# Designing a minibinder against the hydrolase TM1040_1920

The target is the UPF0173 metal-dependent hydrolase TM1040_1920 from Ruegeria sp.

Target sequence: MKLIWLGHGGFRLETGETTLLIDPWLTGNPMLEDSQHDAATQGATHILLTHAHFDHVADVLELAKHLSVPIVGQYDLMGYWGETEGVQTVGFNKGGTVTVGDTRVSMVPASHSNTFSTRDGLRTAGSEVGYMIRAEGKTLYVSGDTDIMADMDWMGDYYKPEIGILSAGGHFTMDMKAAAYAAQRYFAFKTVIPCHYRTFPLLEQSAQDLIDGLPGVNVIEPQIMKDIEL

Starting binder sequence: GHPATAEEVSRASEEISRRLAKLGHDIPPHEIEELILLLWLGVEENGHPNEKQREDVAEQLRKFGPSEEETQEILQIFVEVVYKYAQ

This is the structural model for those sequences.
């Protein structure tokens, strides 16, 4: 299967006949050229959303409408958008597992925040989340934006993900050292891919602290729009 | 101009949040900080954000549902506060 970094927290995952867009931020993303938007989104079958902050959700409604594909995500937000925007949704909650094309997707804890603006004020998008994605006999952990959590202990034990896609840019999320600590303590990843970094000068600019903290793990620093074979 | 520090972003966010609240606008504090950082990417040596980043921020603000007049009002608050701290 192939993983492609779209910049920041966004990814394209191609597996079997399924193409997931995870937290796609395209328009206004300083890491992604406008000319790359078509290649990033062509053939997408589903959109998977961890939470509703603009740097994860900015293009989701427009893409869902344009591509005529469902948005998979937290129950309360999916219910709201299904009603107000008329988009196709698959809403579920932490502890649940749904089939998403050729994948099985389990919703797991994250520790962040999840409100968004409307004309009538702030509205909750429900709880922010991460995902365990089973595809091609492998389990991928997509952390979403999160701190280190005690829940990572049972998540690592129960799901045993081989690949970790970890928000490690610091300031808003774990930094590279914190992500290394969590990965080492709670998981047995063979491969770790950092994200949510380099976007702004204030964030981490290098994954060296993650690499140094995970000897024996294949830490892959992603490049924008470059295939990673998983 | 200079790269944003965490302290500058925090102070700018608090000031922007207070000014938006007086006008009846609410943006999550996390997103206020991210919009500050997005705008600050375009800060030139004189401390002024460039037109590209101003438009990128405006496009994000429009997606939250305000009118064009409200979008420009909010954008101007961000521009003023970022200029104040980025000098």
């Amino acid at each position: 299967m192939k993983l492609i970094w779209l910049g920041h927290g966004g990814f394209r995952l191609e597996t079997g006949e399924t193409t997931l867009l995870i937290d796609p931020w395209l328009t206004g993303n300083p890491m992604l050229e406008d000319s790359q938007h078509d290649a990033a989104t062509q053939g997408a079958t589903h959109i998977l959303l961890t939470h509703a902050h603009f740097d994860h959700v900015a293009d989701v409604l427009e893409l869902a409408k344009h591509l005529s594909v469902p948005i998979v995500g937290q129950y309360d937000l999916m219910g709201y958008w299904g009603e107000t925007e008329g988009v196709q949704t698959v809403g579920f909650n932490k502890g649940g597992t749904v089939t998403v094309g050729d994948t099985r997707v389990s919703m797991v804890p994250a520790s962040h925040s999840n409100t968004f603006s409307t004309r009538d004020g702030l509205r909750t998008a429900g709880s922010e989340v991460g995902y365990m994605i089973r595809a091609e006999g492998k389990t991928l952990y997509v952390s979403g934006d999160t701190d280190i959590m005690a829940d990572m202990d049972w998540m690592g034990d129960y799901y045993k993900p081989e690949i970790g896609i970890l928000s490690a840019g610091g300031h808003f999320t774990m930094d590279m050292k914190a992500a290394a600590y969590a990965a080492q303590r709670y998981f047995a990843f063979k491969t770790v891919i950092p994200c949510h970094y380099r976007t702004f000068p204030l964030l981490e600019q290098s994954a060296q602290d993650l690499i140094d903290g995970l000897p024996g793990v294949n830490v892959i620093e992603p490049q924008i729009m470059k295939d990673i074979e998983l | 101009g200079h790269p944003a520090t965490a302290e500058e972003v925090s102070r700018a966010s608090e000031e922007i949040s207070r000014r938006l609240a007086k006008l009846g606008h609410d943006i999550p504090p996390h997103e206020i900080e991210e919009l500050i950082l997005l705008l600050w990417l375009g800060v030139e040596e004189n401390g002024h954000p460039n037109e590209k980043q101003r438009e990128d921020v405006a496009e994000q603000l429009r997606k939250f549902g305000p009118s064009e007049e409200e979008t420009q009002e909010i954008l101007q608050i961000f521009v003023e506060v970022v200029y104040k701290y980025a000098q």

Every structure and effect on binding described here comes from computation rather than experiment.

## 1. P28A

What happens when the binder's loop proline P28 becomes alanine?

Result: P28A is predicted to be neutral, so the starting design remains the running best. Proline rests against target T115, F116 and L122. Alanine gives up that packing but makes a backbone hydrogen bond to target S117, and the two changes may offset each other.

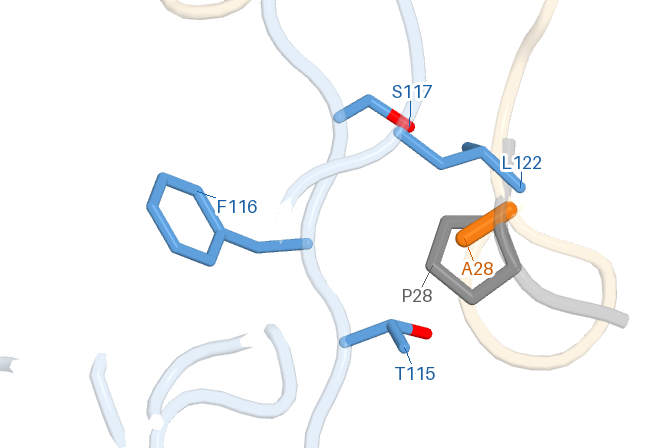
P28A beside target T115, F116, S117 and L122, with the old side chain gray, the new one orange and target residues blue. In every panel, a dashed line is a polar contact in that particular model; only those that persist from model to model count as bonds in the text.

## 2. E31V

How does valine fare in place of E31 in binder helix 2?

Result: E31V is predicted to impair binding and is dropped. Glutamate lies against target H53 and F54 and hydrogen-bonds to the F54 backbone. Valine only grazes F54, and its short, nonpolar side chain cannot make that bond, which probably explains the loss.

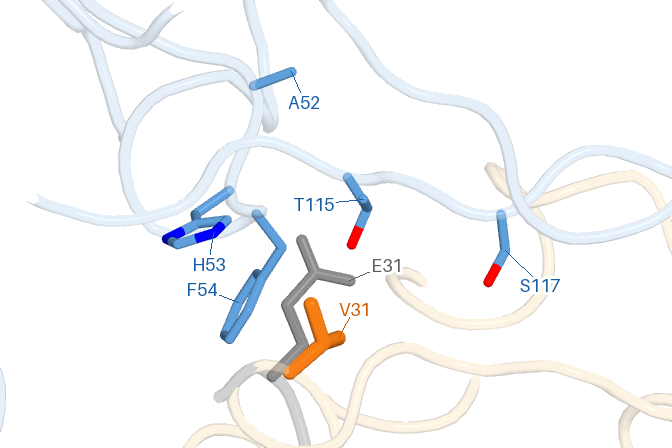
E31V with target A52, H53, F54, T115 and S117.

## 3. H30F

What if phenylalanine replaces H30 in binder helix 2?

Result: H30F brings a large predicted loss and is discarded. Histidine contacts target H53, H112 and F172, with a hydrogen bond to H112. Phenylalanine touches only target H53 and T115. This histidine-rich site appears to favor a side chain that can hydrogen-bond.

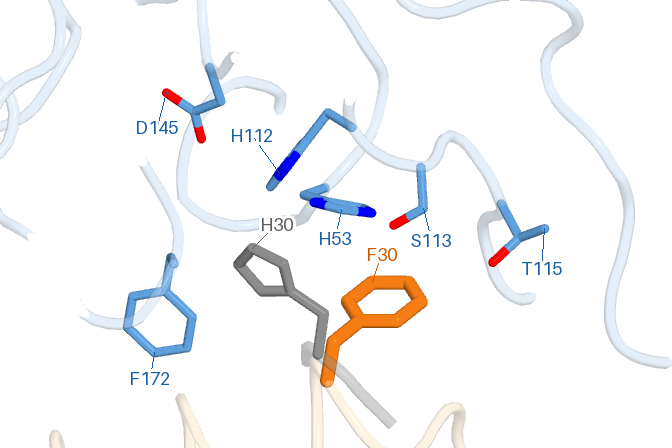
H30F among target H53, H112, T115 and F172.

## 4. F64E

What does glutamate do in place of F64 in binder helix 3?

Result: F64E is predicted to be neutral and is not kept. The side chain stays against target S117 but leaves target F54. New links, from binder K63 to target E62 and from the binder's G65 backbone to target R119, may compensate.

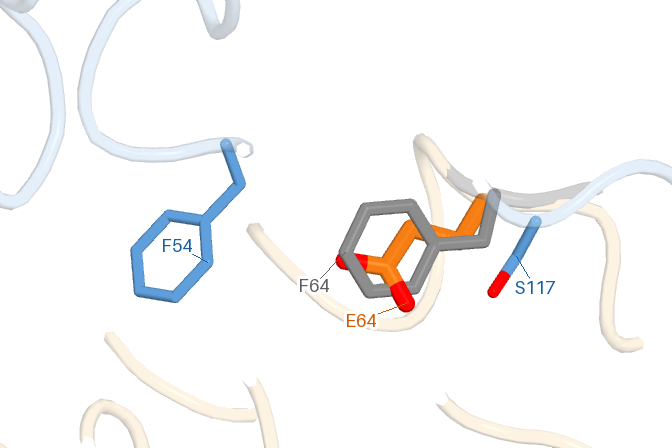
F64E next to target F54 and S117.

## 5. L37V and L38W

What follows when two leucines in binder helix 2 become valine and tryptophan?

Result: L37V with L38W is computed to be strongly unfavorable, and both leucines stay. Between them, the leucines cover a hydrophobic patch of target P30, F172, F200 and L202. The variant cannot be placed reliably on the target, so its contacts offer no explanation. Valine might underfill the patch or tryptophan overcrowd it, but neither edit is tested alone.

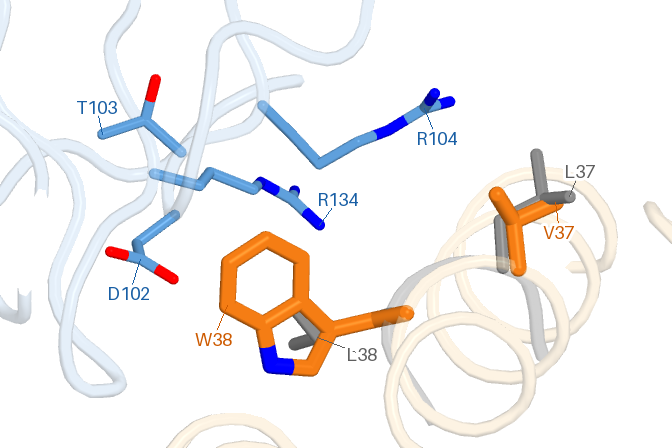
L37V and L38W, with the old binder laid onto the new pose and target D102, T103, R104 and R134 drawn.

## 6. D26M and E31V

What if E31V is paired with methionine at the binder's loop position 26?

Result: D26M with E31V is predicted to be deleterious, and neither is retained. Methionine preserves aspartate's contact with target L122 and its backbone hydrogen bond to target S117. Valine again loses the bond to the target's F54 backbone. Since E31V is also unfavorable alone, it is the likelier cause.

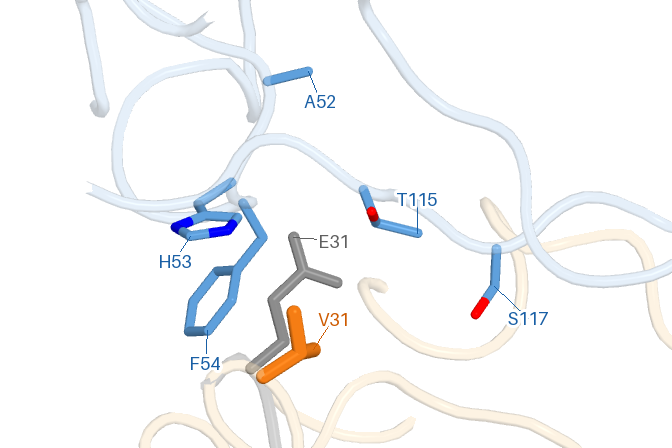
The E31V edit of this pair, near target H53, F54 and S117.

## 7. E34I and P66F

How does the binder respond to isoleucine at position 34 in helix 2 and phenylalanine at loop position 66?

Result: E34I with P66F is predicted to improve binding, and this variant becomes the running best. Binder E34 sits against target F54 and F172, close to the like charge of target D55. Isoleucine keeps these neighbors, removes the charge and reaches target F200, while binder L38 gains contact with target W25 and F54. Neither residue at position 66 touches the target consistently here. A better hydrophobic fit at 34 is therefore plausible, though the pairing leaves the credit unresolved.

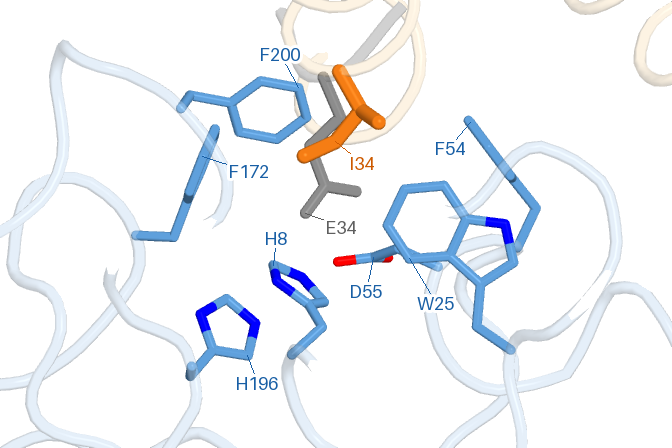
E34I amid target W25, F54, D55, F172 and F200.

## 8. H30E

What is the effect of glutamate at position 30 in binder helix 2?

Result: H30E is computed to be favorable and joins the running best. In the preceding design, histidine hydrogen-bonds to target D55. Glutamate bonds to target H112 instead, with the same packing against target H53 and F172. That bond seems to outweigh the cost of a negative charge near target D55 and D145.

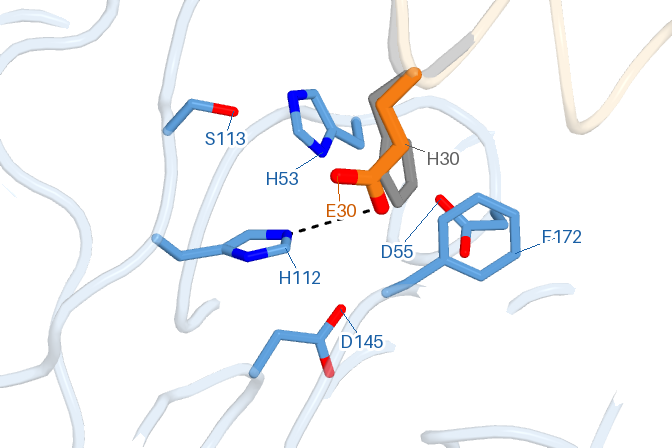
H30E with target H53, D55, H112, D145 and F172.

## 9. Q60I

What happens when Q60 in binder helix 3 becomes isoleucine?

Result: Q60I yields no clear predicted gain or loss, so glutamine stays. Both side chains lean on target F54, suggesting that this contact tolerates polar and nonpolar residues. Nearby, binder E59 and K63 gain contact with target T27, while K63 loses its hydrogen bond to the target's A58 backbone.

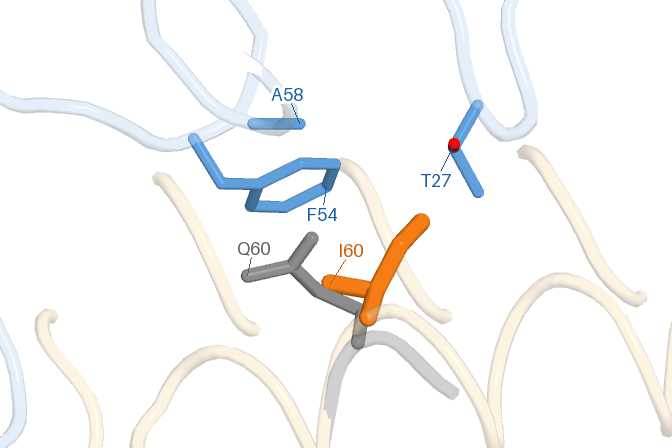
Q60I near target T27, F54 and A58.

## 10. D26Q

How does glutamine compare with D26 in the binder loop?

Result: D26Q is predicted to be neutral and is not carried forward. Either residue rests on target L122, so the negative charge here appears to matter little.

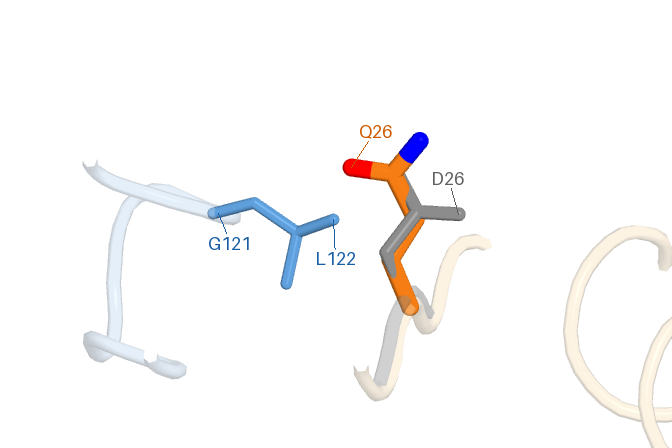
D26Q alongside target G121 and L122.

## 11. I27H

What if the binder's loop residue I27 becomes histidine?

Result: I27H gives a predicted loss and is set aside. Isoleucine only brushes target S117 and L122, whereas histidine hydrogen-bonds to S117. Binder E31 also gains a bond to S117, but loses its contact with target H53 and its bond to the target's F54 backbone. The new bonds may be worth less than the one displaced.

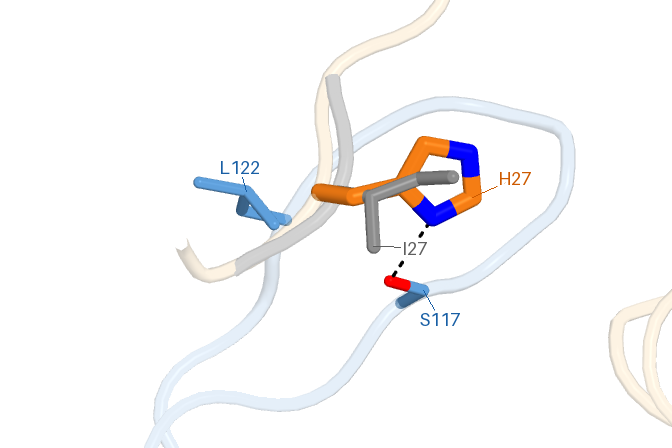
I27H beside target S117 and L122.

## 12. L37M and L41M

How do methionines fare at positions 37 and 41 of binder helix 2?

Result: L37M with L41M is computed to be unfavorable, leaving the running best unchanged. Binder M37 retains leucine's contacts with target F172, F200 and L202. Binder M41 keeps target P30 and F200 but loses P201. That loss, or the cost of ordering two more flexible side chains, could be responsible; the edits cannot be judged separately.

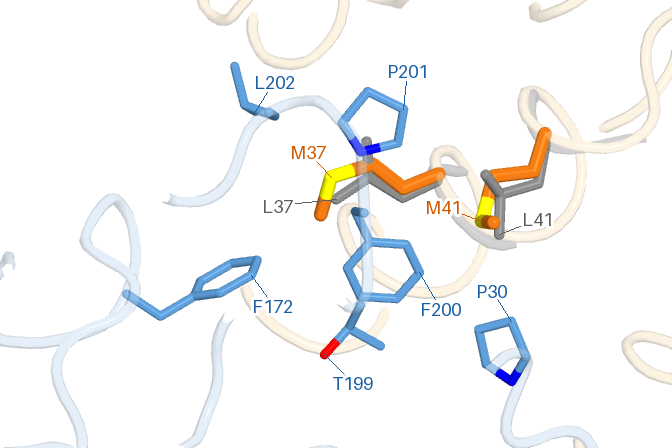
L37M and L41M with target P30, F172, F200, P201 and L202.

## 13. E30Q and L38I

What comes of glutamine at position 30 and isoleucine at 38 in binder helix 2?

Result: E30Q with L38I is predicted to be neutral, and neither is adopted. Glutamine maintains the hydrogen bond to target H112 without placing a charge near target D55 and D145. Isoleucine holds on to target W25, F54 and F200 but not P30. Both edits may be harmless, or their effects may cancel.

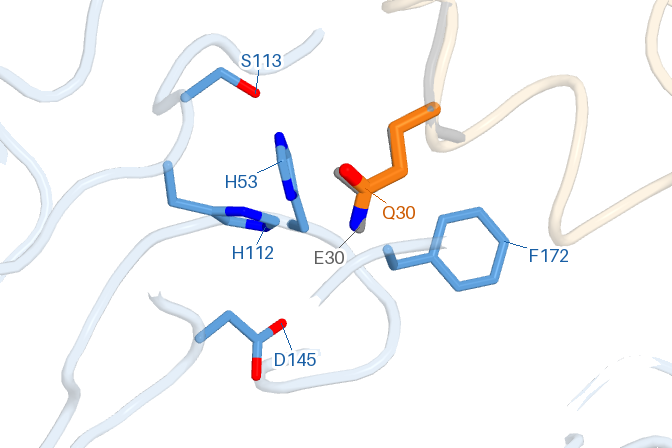
E30Q among target H53, H112, D145 and F172.

## 14. P28V

What does valine do in place of the binder's loop proline P28?

Result: P28V is predicted to be beneficial and enters the running best. Valine preserves proline's packing against target T115, F116 and L122 and adds a backbone hydrogen bond to target S117, plausibly because it has the backbone NH that proline lacks. Alanine makes that bond without the packing, suggesting that the gain takes both. Binder E31 also gains bonds to target S117, and binder F64 forms a backbone-to-backbone bond with target R119.

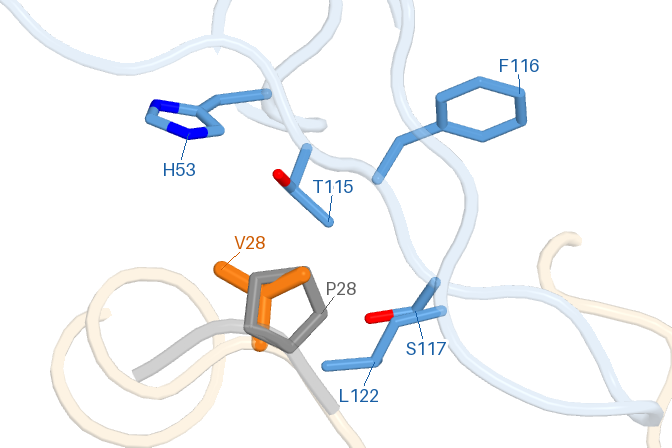
P28V next to target T115, F116, S117 and L122.

## Which design is best overall?

Variant 14, carrying P28V, H30E, E34I and P66F, ranks highest, with a large predicted gain over the start and a confidently modelled interface.

Final binder sequence: GHPATAEEVSRASEEISRRLAKLGHDIVPEEIEILILLLWLGVEENGHPNEKQREDVAEQLRKFGFSEEETQEILQIFVEVVYKYAQ

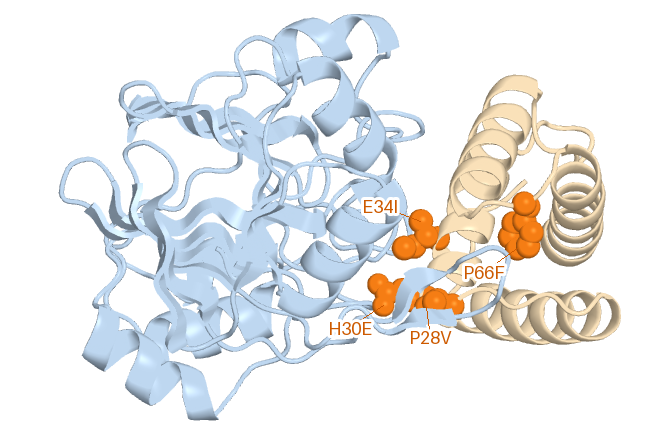
The final complex, with the target pale blue, the binder pale orange and side chains that differ from the start as orange spheres.

## What does this target want from a binder?

The predictions favor a hydrophobic face on binder helix 2, where I34, L35, L37, L38 and L41 cover target W25, P30, F54, F172 and F200 to L202. They point toward a nonpolar residue at binder position 34, beside target D55, and leucines at 37, 38 and 41, although these positions are only tested in paired edits.

Polar anchors are favored next to this face: a hydrogen-bonding residue such as glutamate at binder position 30 for target H112, and glutamate at 31 for the target's F54 backbone. Binder position 28 does best with valine, which combines packing with a backbone bond to target S117. Binder positions 26, 60 and 64 appear more tolerant.

The predictions argue against phenylalanine at binder position 30, valine at 31 and histidine at 27, and against combining L37V with L38W or L37M with L41M.